Interviewer: The target is a cupin type-2 domain-containing protein from Meiothermus sp. Pnk-1, possibly just one domain of it. Target sequence: MEVFRLKYPSAPERVLSLLELEPEQWAGLKMGTVRLNKGEWVPLEGYSKHEQHELSVILSGGLEVECAGEQSMLQAGEVSLIPAGEEHRARATEDTELIWFWFGRVERVSEEDV
Starting binder, a minibinder of 78 residues: SSRRERMSFRTAGGESAEVEIEERGDRLDIHIVLGNWSREKYLAVLLALEILAVLEPRDVRVIVEYEGETVTLSRTRQ

In silico complex, binder last:
């Protein structure tokens, strides 16, 4: 999991780029929201895994996120990137709202078709 | 052919967003209108969209409207 801390550009710049990755695979874009009460998990049980990258913007509250065996704490104003194919789950440490984006994916190595 | 999707949401804090996404072959257009967002959270959304634009394999154009201001982020793949 990649965690990006909010930093503001210095004038005259309007946008600060935190990550540059070369896109490898075409995919549709999806966007949505999450609303969790304190102590709730997403997913409810186990872990999620999907072939899209997932960006999340924490609008309020906080999350403890497990991704590929690593834990990170997120607060309002922070952005996370869960790379495609990584197992993840999260628990709200407070009542939490976020927006998320699913997009792109990493091209798979052909040996996985054995 | 093209596909257009629209969504809107409102947070418990009263922030609102209207989002329109249009897919046209090798181009992705995203238009977002934000209402009642703090500047800090608005900049977080811009950061997320910058990251999305870097990772998106298609040509991308993002227009974000915030408190009467418009920011355009775009990337054309060579």
């Amino acid at each position: 999991m990649e965690v990006f801390r909010l930093k503001y550009p210095s004038a005259p710049e309007r946008v600060l780029s935190l990550l540059e990755l070369e896109p490898e695979q075409w995919a549709g874009l999806k966007m949505g929201t999450v609303r969790l009460n304190k102590g709730e998990w997403v997913p409810l049980e186990g872990y999620s895994k999907h072939e899209q990258h997932e960006l999340s913007v924490i609008l309020s509250g906080g999350l403890e996120v497990e991704c590929a065996g690593e834990q990170s704490m997120l607060q309002a104003g922070e952005v996370s990137l869960i790379p495609a194919g990584e197992e993840h789950r999260a628990r709200a440490t407070e009542d939490t709202e976020l927006i998320w984006f699913w997009f792109g994916r990493v091209e798979r190595v052909s040996e996985e078709d054995v | 052919s093209s596909r257009r999707e629209r969504m809107s949401f409102r947070t418990a804090g009263g922030e609102s967003a209207e989002v329109e996404i249009e897919e046209r072959g090798d181009r992705l257009d995203i238009h977002i209108v934000l209402g009642n967002w703090s500047r800090e959270k608005y900049l977080a959304v811009l950061l997320a969209l910058e990251i999305l634009a870097v990772l998106e394999p298609r040509d991308v154009r993002v227009i974000v409207e915030y408190e009467g201001e418009t920011v355009t982020l775009s990337r054309t793949r060579q």
What does the binding site look like?

Designer: Mostly greasy. Target strands present Phe4, Leu29, Met31, Leu55, Leu59, Leu81, Ile99, Phe101 and Phe103, with charged residues such as Lys30, Glu97 and Arg108 among them. The binder covers this with three strands and a helix. Structures and outcomes alike are computed, not measured, so whether any of these designs really binds is unknown. Each edit is made on the best design so far, which I call the parent sequence.

Interviewer: Start in the helix, with L49K. Would that variant outcompete the parent sequence for the target?

Designer: No, plausibly it would lose. In the parent, the binder's Leu49 rests against the target's Phe101. The model finds no settled placement for Lys49. My inference is that a charged side chain is a poor partner for that aromatic ring. The parent stays as it is.

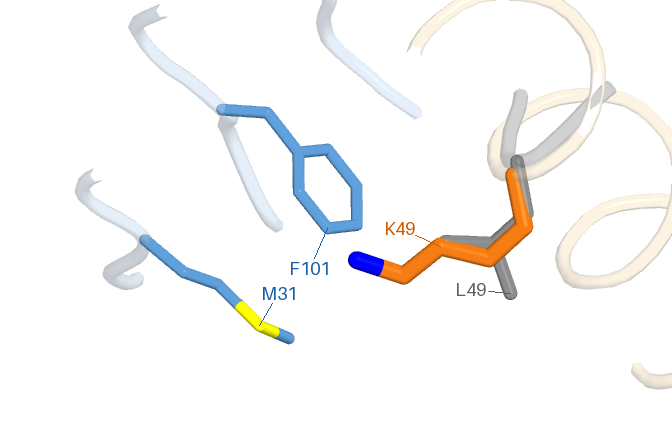
L49K on the binder helix, laid onto the parent's pose, with the old side chain gray, the new one orange and target residues Met31 and Phe101 blue. Here and below, any dashes link polar atoms that lie close in one sampled model; the text follows the consensus of the predictions, so the two can differ.

Interviewer: Is E40L, also in the helix, an upgrade?

Designer: No, a predicted downgrade. The binder's Glu40 only grazes the target's Leu6, so little contact is at stake, and Leu40 gets no reliable pose. The contacts don't explain the loss; perhaps a greasy side chain is left partly exposed to water here. The edit is dropped.

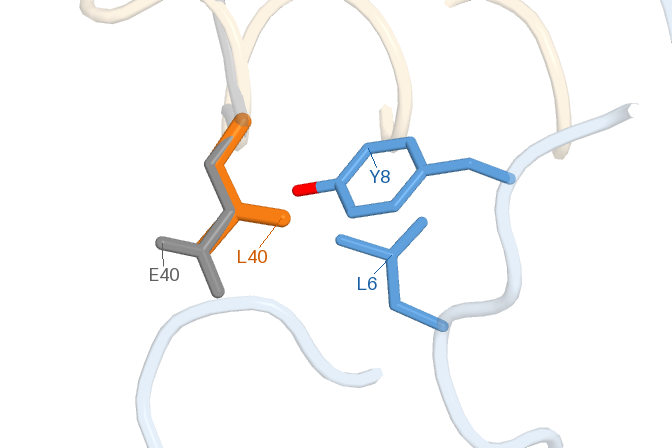
E40L laid onto the parent's pose, with target residues Leu6 and Tyr8.

Interviewer: Is the I51F variant predicted to strengthen or weaken binding to the target?

Designer: Predicted to weaken it. Ile51, on the helix, sits against Phe4 and Leu55 of the target. Phe51 is greasy too, but it is bulkier, and the model can't place it with confidence. Size is the likely problem, so Ile51 stays.

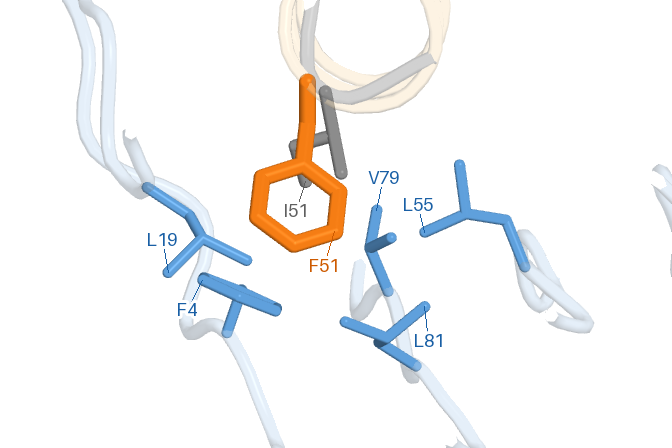
I51F laid onto the parent's pose, with target residues Phe4, Leu19, Leu55, Val79 and Leu81.

Interviewer: Just past the helix, in a loop, there is E56L. Where does that variant stand relative to the parent sequence?

Designer: Behind it, by prediction. Glu56 makes only marginal contact with the target's Ala27 and Phe103. Leucine might look like a natural match for such neighbors, yet its pose is unreliable and the contacts give no clear reason for the result. The parent keeps Glu56.

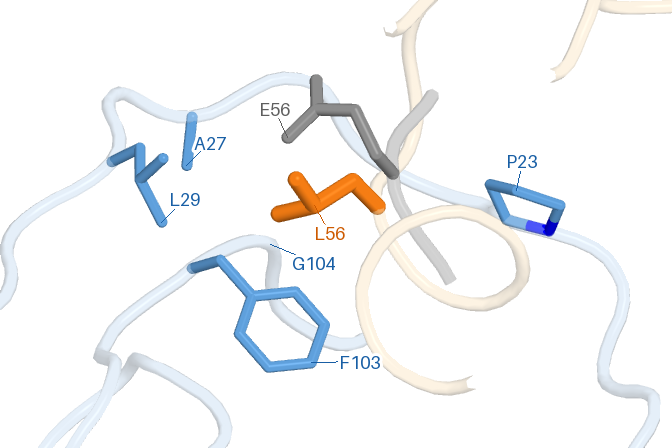
E56L laid onto the parent's pose, with target residues Pro23, Ala27, Leu29, Phe103 and Gly104.

Interviewer: At the same position, would E56D outcompete the parent sequence?

Designer: Plausibly not; they look evenly matched. Asp56 keeps the negative charge on a shorter side chain and still only brushes the target, now at Phe103 and Gly104. Elsewhere, the binder's Leu28 loses its contact with the target's Leu29. One weak contact replacing another fits a tie, and the edit isn't carried forward.

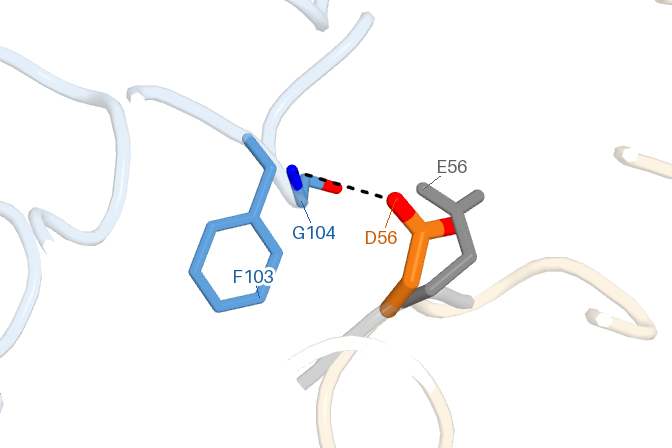
E56D, with the old binder laid onto the new pose, and target residues Phe103 and Gly104.

Interviewer: Moving to the first strand, is M7I an upgrade?

Designer: No, more of a sidegrade, as modelled. Met7 lies against the target's Met31. Isoleucine is also greasy, which may be why little changes, though its placement is uncertain. Met7 remains in the parent.

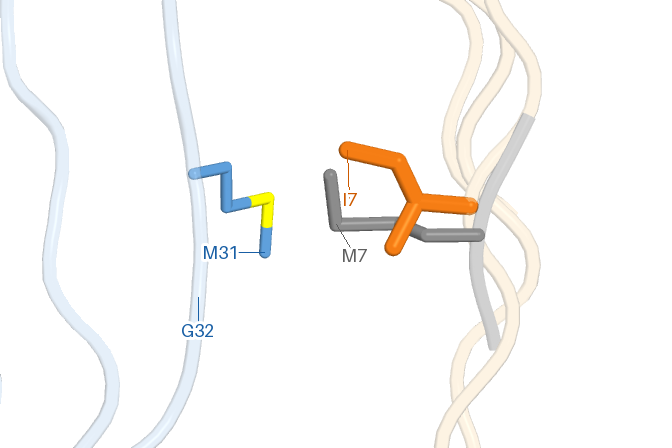
M7I on the first binder strand, with target residues Met31 and Gly32.

Interviewer: Two residues along, is F9L predicted to strengthen or weaken binding?

Designer: Predicted to weaken it. Phe9 covers Thr33 and Ile99 on the target. Leucine is greasy but smaller and lacks the aromatic ring, so it probably fills that patch less well. Its pose is also unsettled. Phe9 stays.

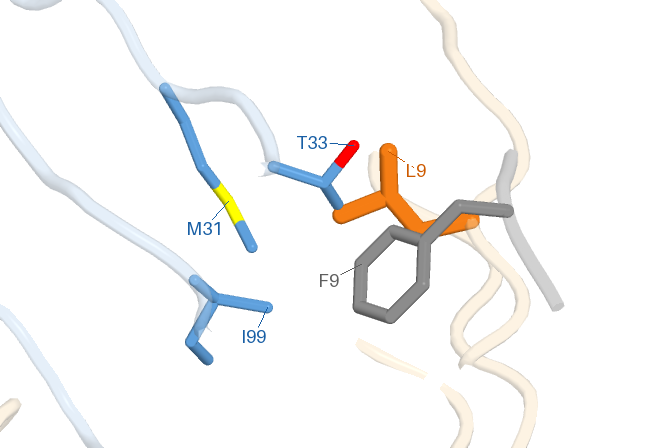
F9L laid onto the parent's pose, with target residues Met31, Thr33 and Ile99.

Interviewer: Back on the helix, where does K41E stand relative to the parent sequence?

Designer: Behind it, in the model's ranking. The side chain of Lys41 hydrogen-bonds to the backbone of the target's Leu59 and also lies along that residue. Glu41 reverses the charge and finds no dependable pose, so the likely cost is that anchoring. Lys41 is kept.

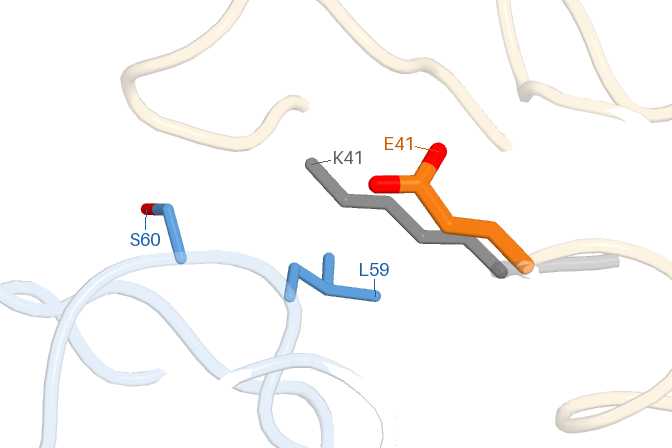
K41E laid onto the parent's pose, with target residues Leu59 and Ser60.

Interviewer: Position 56 again, this time E56F. Would it outcompete the parent sequence?

Designer: Yes, plausibly it would, and by a wide margin. Where Glu56 had only marginal contact, Phe56 sits firmly against the target's Leu29 and Phe103. An aromatic ring seems to suit this greasy pocket in a way leucine did not. The whole pose shifts: the binder's Glu23 now meets the target's Trp26, while Arg58 gives up its hydrogen bond to the backbone of Ala27. E56F joins the parent sequence.

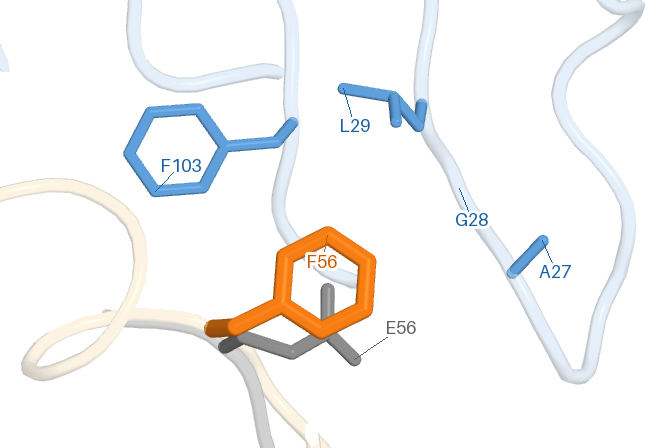
E56F, with the old binder laid onto the new pose, and target residues Ala27, Gly28, Leu29 and Phe103.

Interviewer: With Phe56 in place, is M7A an upgrade?

Designer: Yes, a predicted upgrade. Met7 touched the target's Met31; the much smaller Ala7 touches Leu19 instead. The pose moves, bringing the binder's Pro57 onto Trp26 but costing Glu23's contact there and Ile51's with Phe4. Perhaps a small side chain lets this strand settle better than a bulky one. M7A is carried forward.

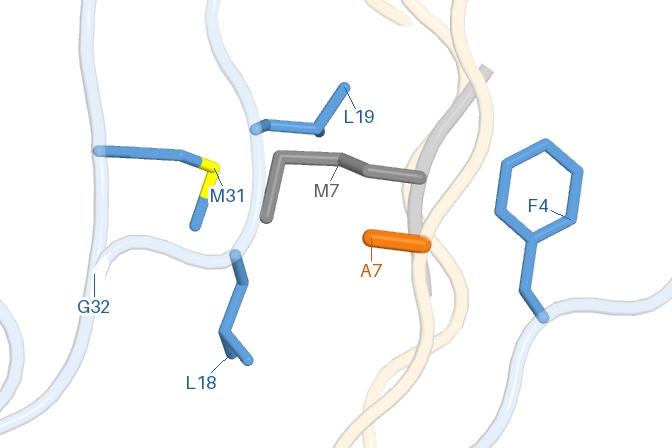
M7A on the first binder strand, with target residues Phe4, Leu18, Leu19, Met31 and Gly32.

Interviewer: Now a triple, R10K/T11N/G25Q, with two edits in the first strand and one in a loop. Is it predicted to strengthen or weaken binding?

Designer: Predicted to weaken it, and severely. In the parent, Arg10 makes a backbone hydrogen bond to the target's Tyr8, Thr11 touches Leu59 and Glu97, and Gly25 touches nothing. None of the three replacements holds a lasting contact. Phe9 also loses Ile99, Ala12 its backbone hydrogen bond to Glu97, and Lys41 its bond to Leu59. Those losses plausibly explain the drop, but the edits came together, so none can be blamed alone. All three are discarded.

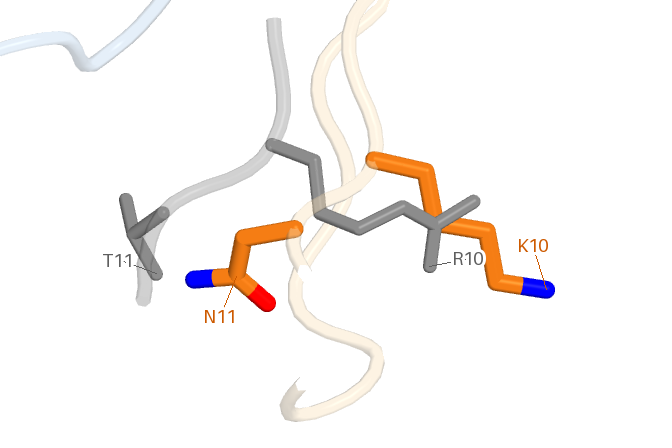
R10K and T11N, with the old binder laid onto the new pose; no target residue is close enough to be drawn.

Interviewer: Where does K41G stand relative to the parent sequence?

Designer: Far behind it, by prediction. Glycine has no side chain, so it can supply neither the hydrogen bond to the backbone of the target's Leu59 nor the cover over that residue. That fits the loss, though the variant's pose is uncertain. Lys41 stays.

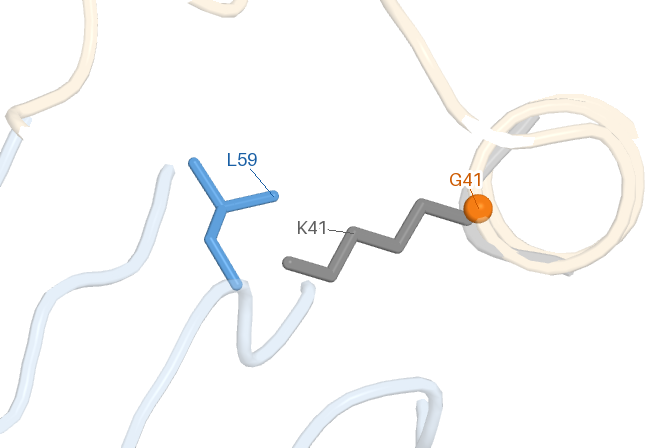
K41G laid onto the parent's pose, with target residue Leu59.

Interviewer: Next door, would E40R outcompete the parent sequence?

Designer: Yes, plausibly it would. Glu40 was only skimming the target's Ala76. Arg40 hydrogen-bonds to Tyr8 and lies against it, so a long, polar side chain seems useful here. The pose shifts again: Glu23 gains a hydrogen bond to Trp26, while Phe56 lets go of Leu29. E40R is now part of the parent sequence.

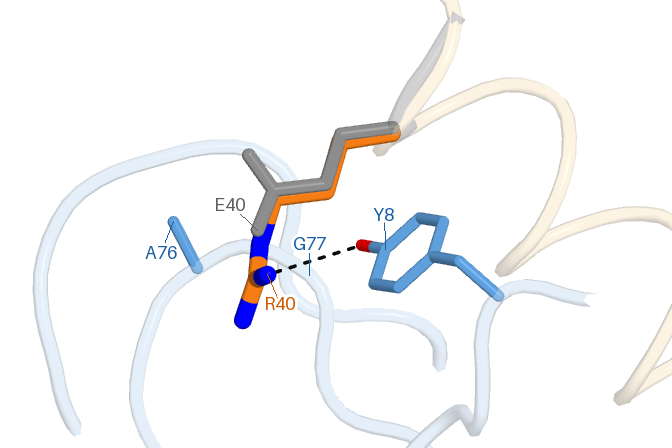
E40R, with the old binder laid onto the new pose, and target residues Tyr8, Ala76 and Gly77.

Interviewer: Near the start of the first strand, is E5K an upgrade?

Designer: No, a predicted downgrade. Neither Glu5 nor Lys5 has a stable contact with the target. The one listed loss is at a distance, where the binder's Ile30 comes off Leu29. Reversing the charge may matter, but the contacts don't settle it. Glu5 is retained.

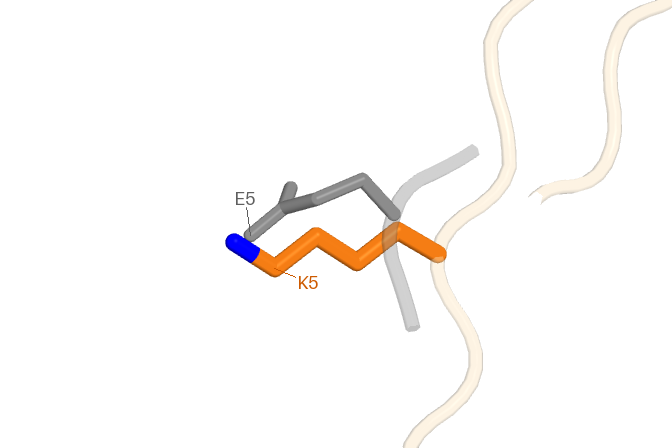
E5K on the first binder strand; no target residue is close enough to be drawn.

Interviewer: Is P57I, in the loop after the helix, predicted to strengthen or weaken binding?

Designer: Predicted to weaken it, by a large margin. Pro57 covers the target's Gln25, Trp26 and Ala27. Ile57 reaches Pro23, Glu24 and Gln25 but leaves Trp26 and Ala27. Farther off, Arg10 loses its backbone hydrogen bond to Arg35, and Thr11 loses Leu59 and Glu97. Those lost contacts probably outweigh the new ones, so Pro57 stays.

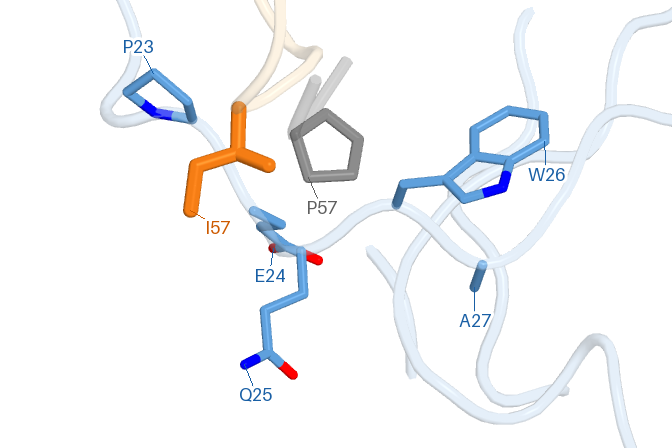
P57I in the binder loop, with target residues Pro23, Glu24, Gln25, Trp26 and Ala27.

Interviewer: Where does R40F, at the recently changed helix position, stand relative to the parent sequence?

Designer: Behind it, as predicted. Phe40 actually touches more of the target, meeting Leu6, Tyr8 and Gly77. But it can't replace Arg40's hydrogen bond to Tyr8, and Glu23's bond to Trp26 goes as well. Lost polar contact is the likely reason. Arg40 is kept.

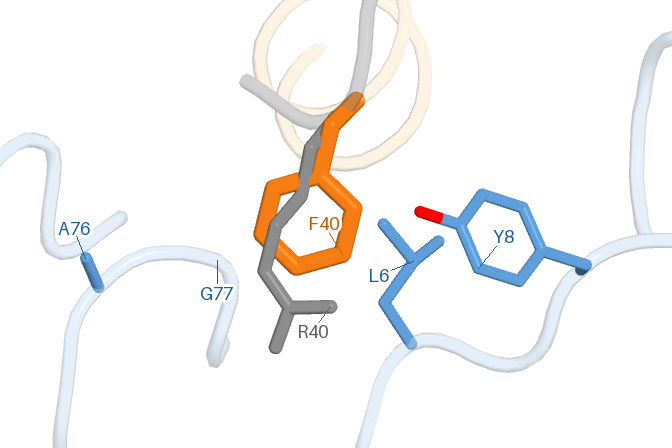
R40F on the binder helix, with target residues Leu6, Tyr8, Ala76 and Gly77.

Interviewer: Another triple: A48V/P57L/R58I, covering the helix and the loop after it. Would it outcompete the parent sequence?

Designer: No, plausibly it would lose badly. In the parent, Ala48 sits on the target's Val79, Pro57 covers Gln25, Trp26 and Ala27, and Arg58 lies on Trp26. None of the replacements gets a trustworthy pose. Bulk at 48 or the loss of arginine's charge at 58 could each contribute, but the edits can't be separated. None is adopted.

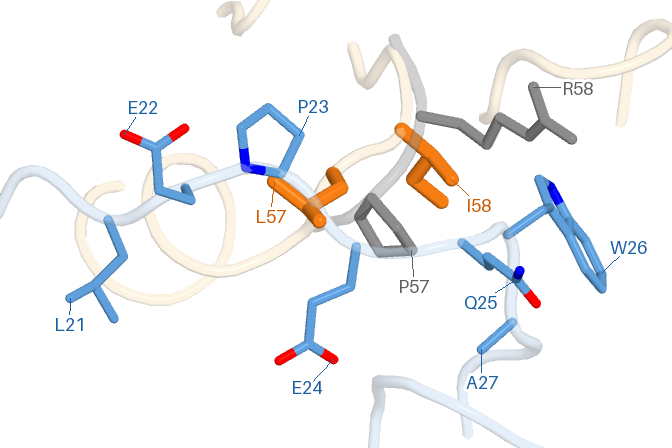
P57L and R58I laid onto the parent's pose, with target residues Leu21, Glu22, Pro23, Glu24, Gln25, Trp26 and Ala27.

Interviewer: And A12S/V19Y/W37F, spread over a loop, the second strand and another loop. Is that an upgrade?

Designer: Yes, a predicted upgrade. Ser12 keeps the backbone hydrogen bond to the target's Glu97 and adds one from its side chain. Tyr19 still lies on Met31, as Val19 did, and adds a hydrogen bond to its backbone. Phe37 keeps Trp37's contact with Leu59 and gains Ile99. There are costs: Arg10 loses its backbone bond to Arg35, and Glu15 now sits near Glu97, a pairing of like charges. The added polar contacts may explain the gain, but credit can't be divided among the three. All three enter the parent sequence.

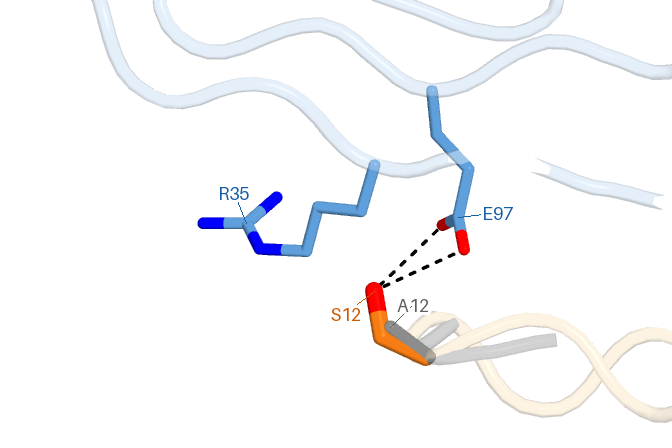
A12S, with the old binder laid onto the new pose, and target residues Arg35 and Glu97.

Interviewer: In the third strand, is I32H predicted to strengthen or weaken binding?

Designer: Predicted to weaken it, and heavily. His32 still touches the target's Met31, as Ile32 did, but a more polar ring is probably a worse match there. The pose shifts, and Glu23's salt bridge with Arg108, Phe37's contact with Ile99 and Leu52's with Leu55 all disappear. Ile32 stays.

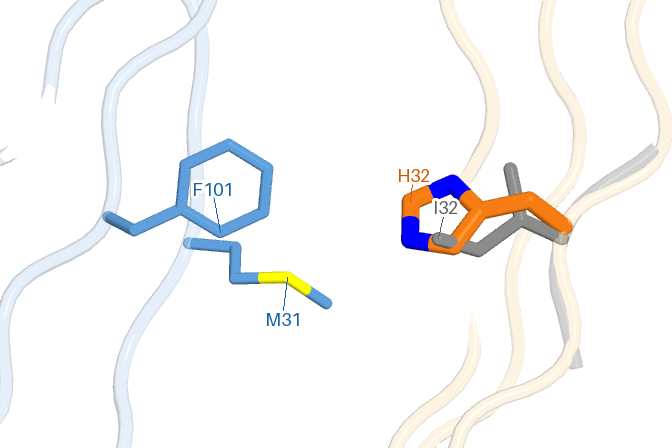
I32H, with the old binder laid onto the new pose, and target residues Met31 and Phe101.

Interviewer: So which design comes out best overall?

Designer: The parent sequence as it now stands, carrying M7A, A12S, V19Y, W37F, E40R and E56F. It is predicted to be far better than the starting binder. Final sequence: SSRRERASFRTSGGESAEYEIEERGDRLDIHIVLGNFSRRKYLAVLLALEILAVLFPRDVRVIVEYEGETVTLSRTRQ

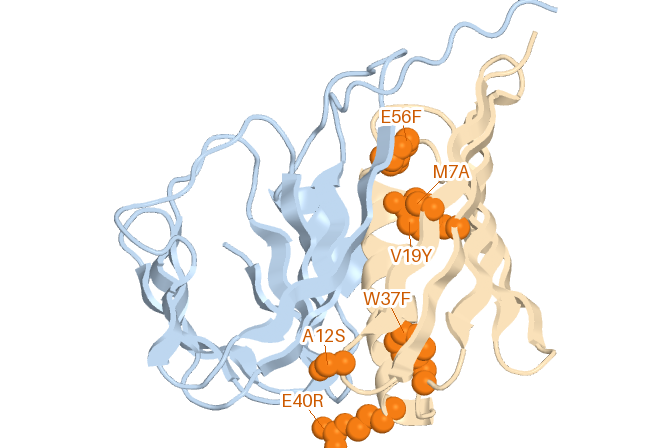
The whole final complex, target pale blue and binder pale orange, with the side chains that differ from the start as orange spheres.

Interviewer: What, then, does this target want from a binder?

Designer: The predictions favor a greasy helix face: Leu47, Leu49, Ile51, Leu52 and Leu55 cover target residues including Phe4, Leu55, Val79, Phe101 and Phe103. Charge at 49 and extra bulk at 51 are both disfavored. Just beyond, position 56 favors an aromatic ring; leucine ranks worse than the original glutamate, and aspartate merely ties with it. Pro57 looks worth keeping, since isoleucine alone costs a great deal.

At the helix start, Lys41 should stay, as neither glutamate nor glycine replaces it. Position 40 favors arginine, which can hydrogen-bond to Tyr8, over leucine or phenylalanine.

On the strands, Phe9 and Ile32 favor staying greasy, with the full aromatic ring at 9. Position 7 favors alanine, though isoleucine was tried only before Phe56 was in place. Glu5 is best left negative: in the final model it forms a salt bridge with the target's Lys30, and Glu23 forms one with Arg108. Ser12, Tyr19 and Phe37 work as a set, their separate shares unknown.

Avoid trading polar anchors for grease simply because the site is greasy. And Glu15 still sits close to the target's Glu97, a like-charge pairing that no edit here has tested.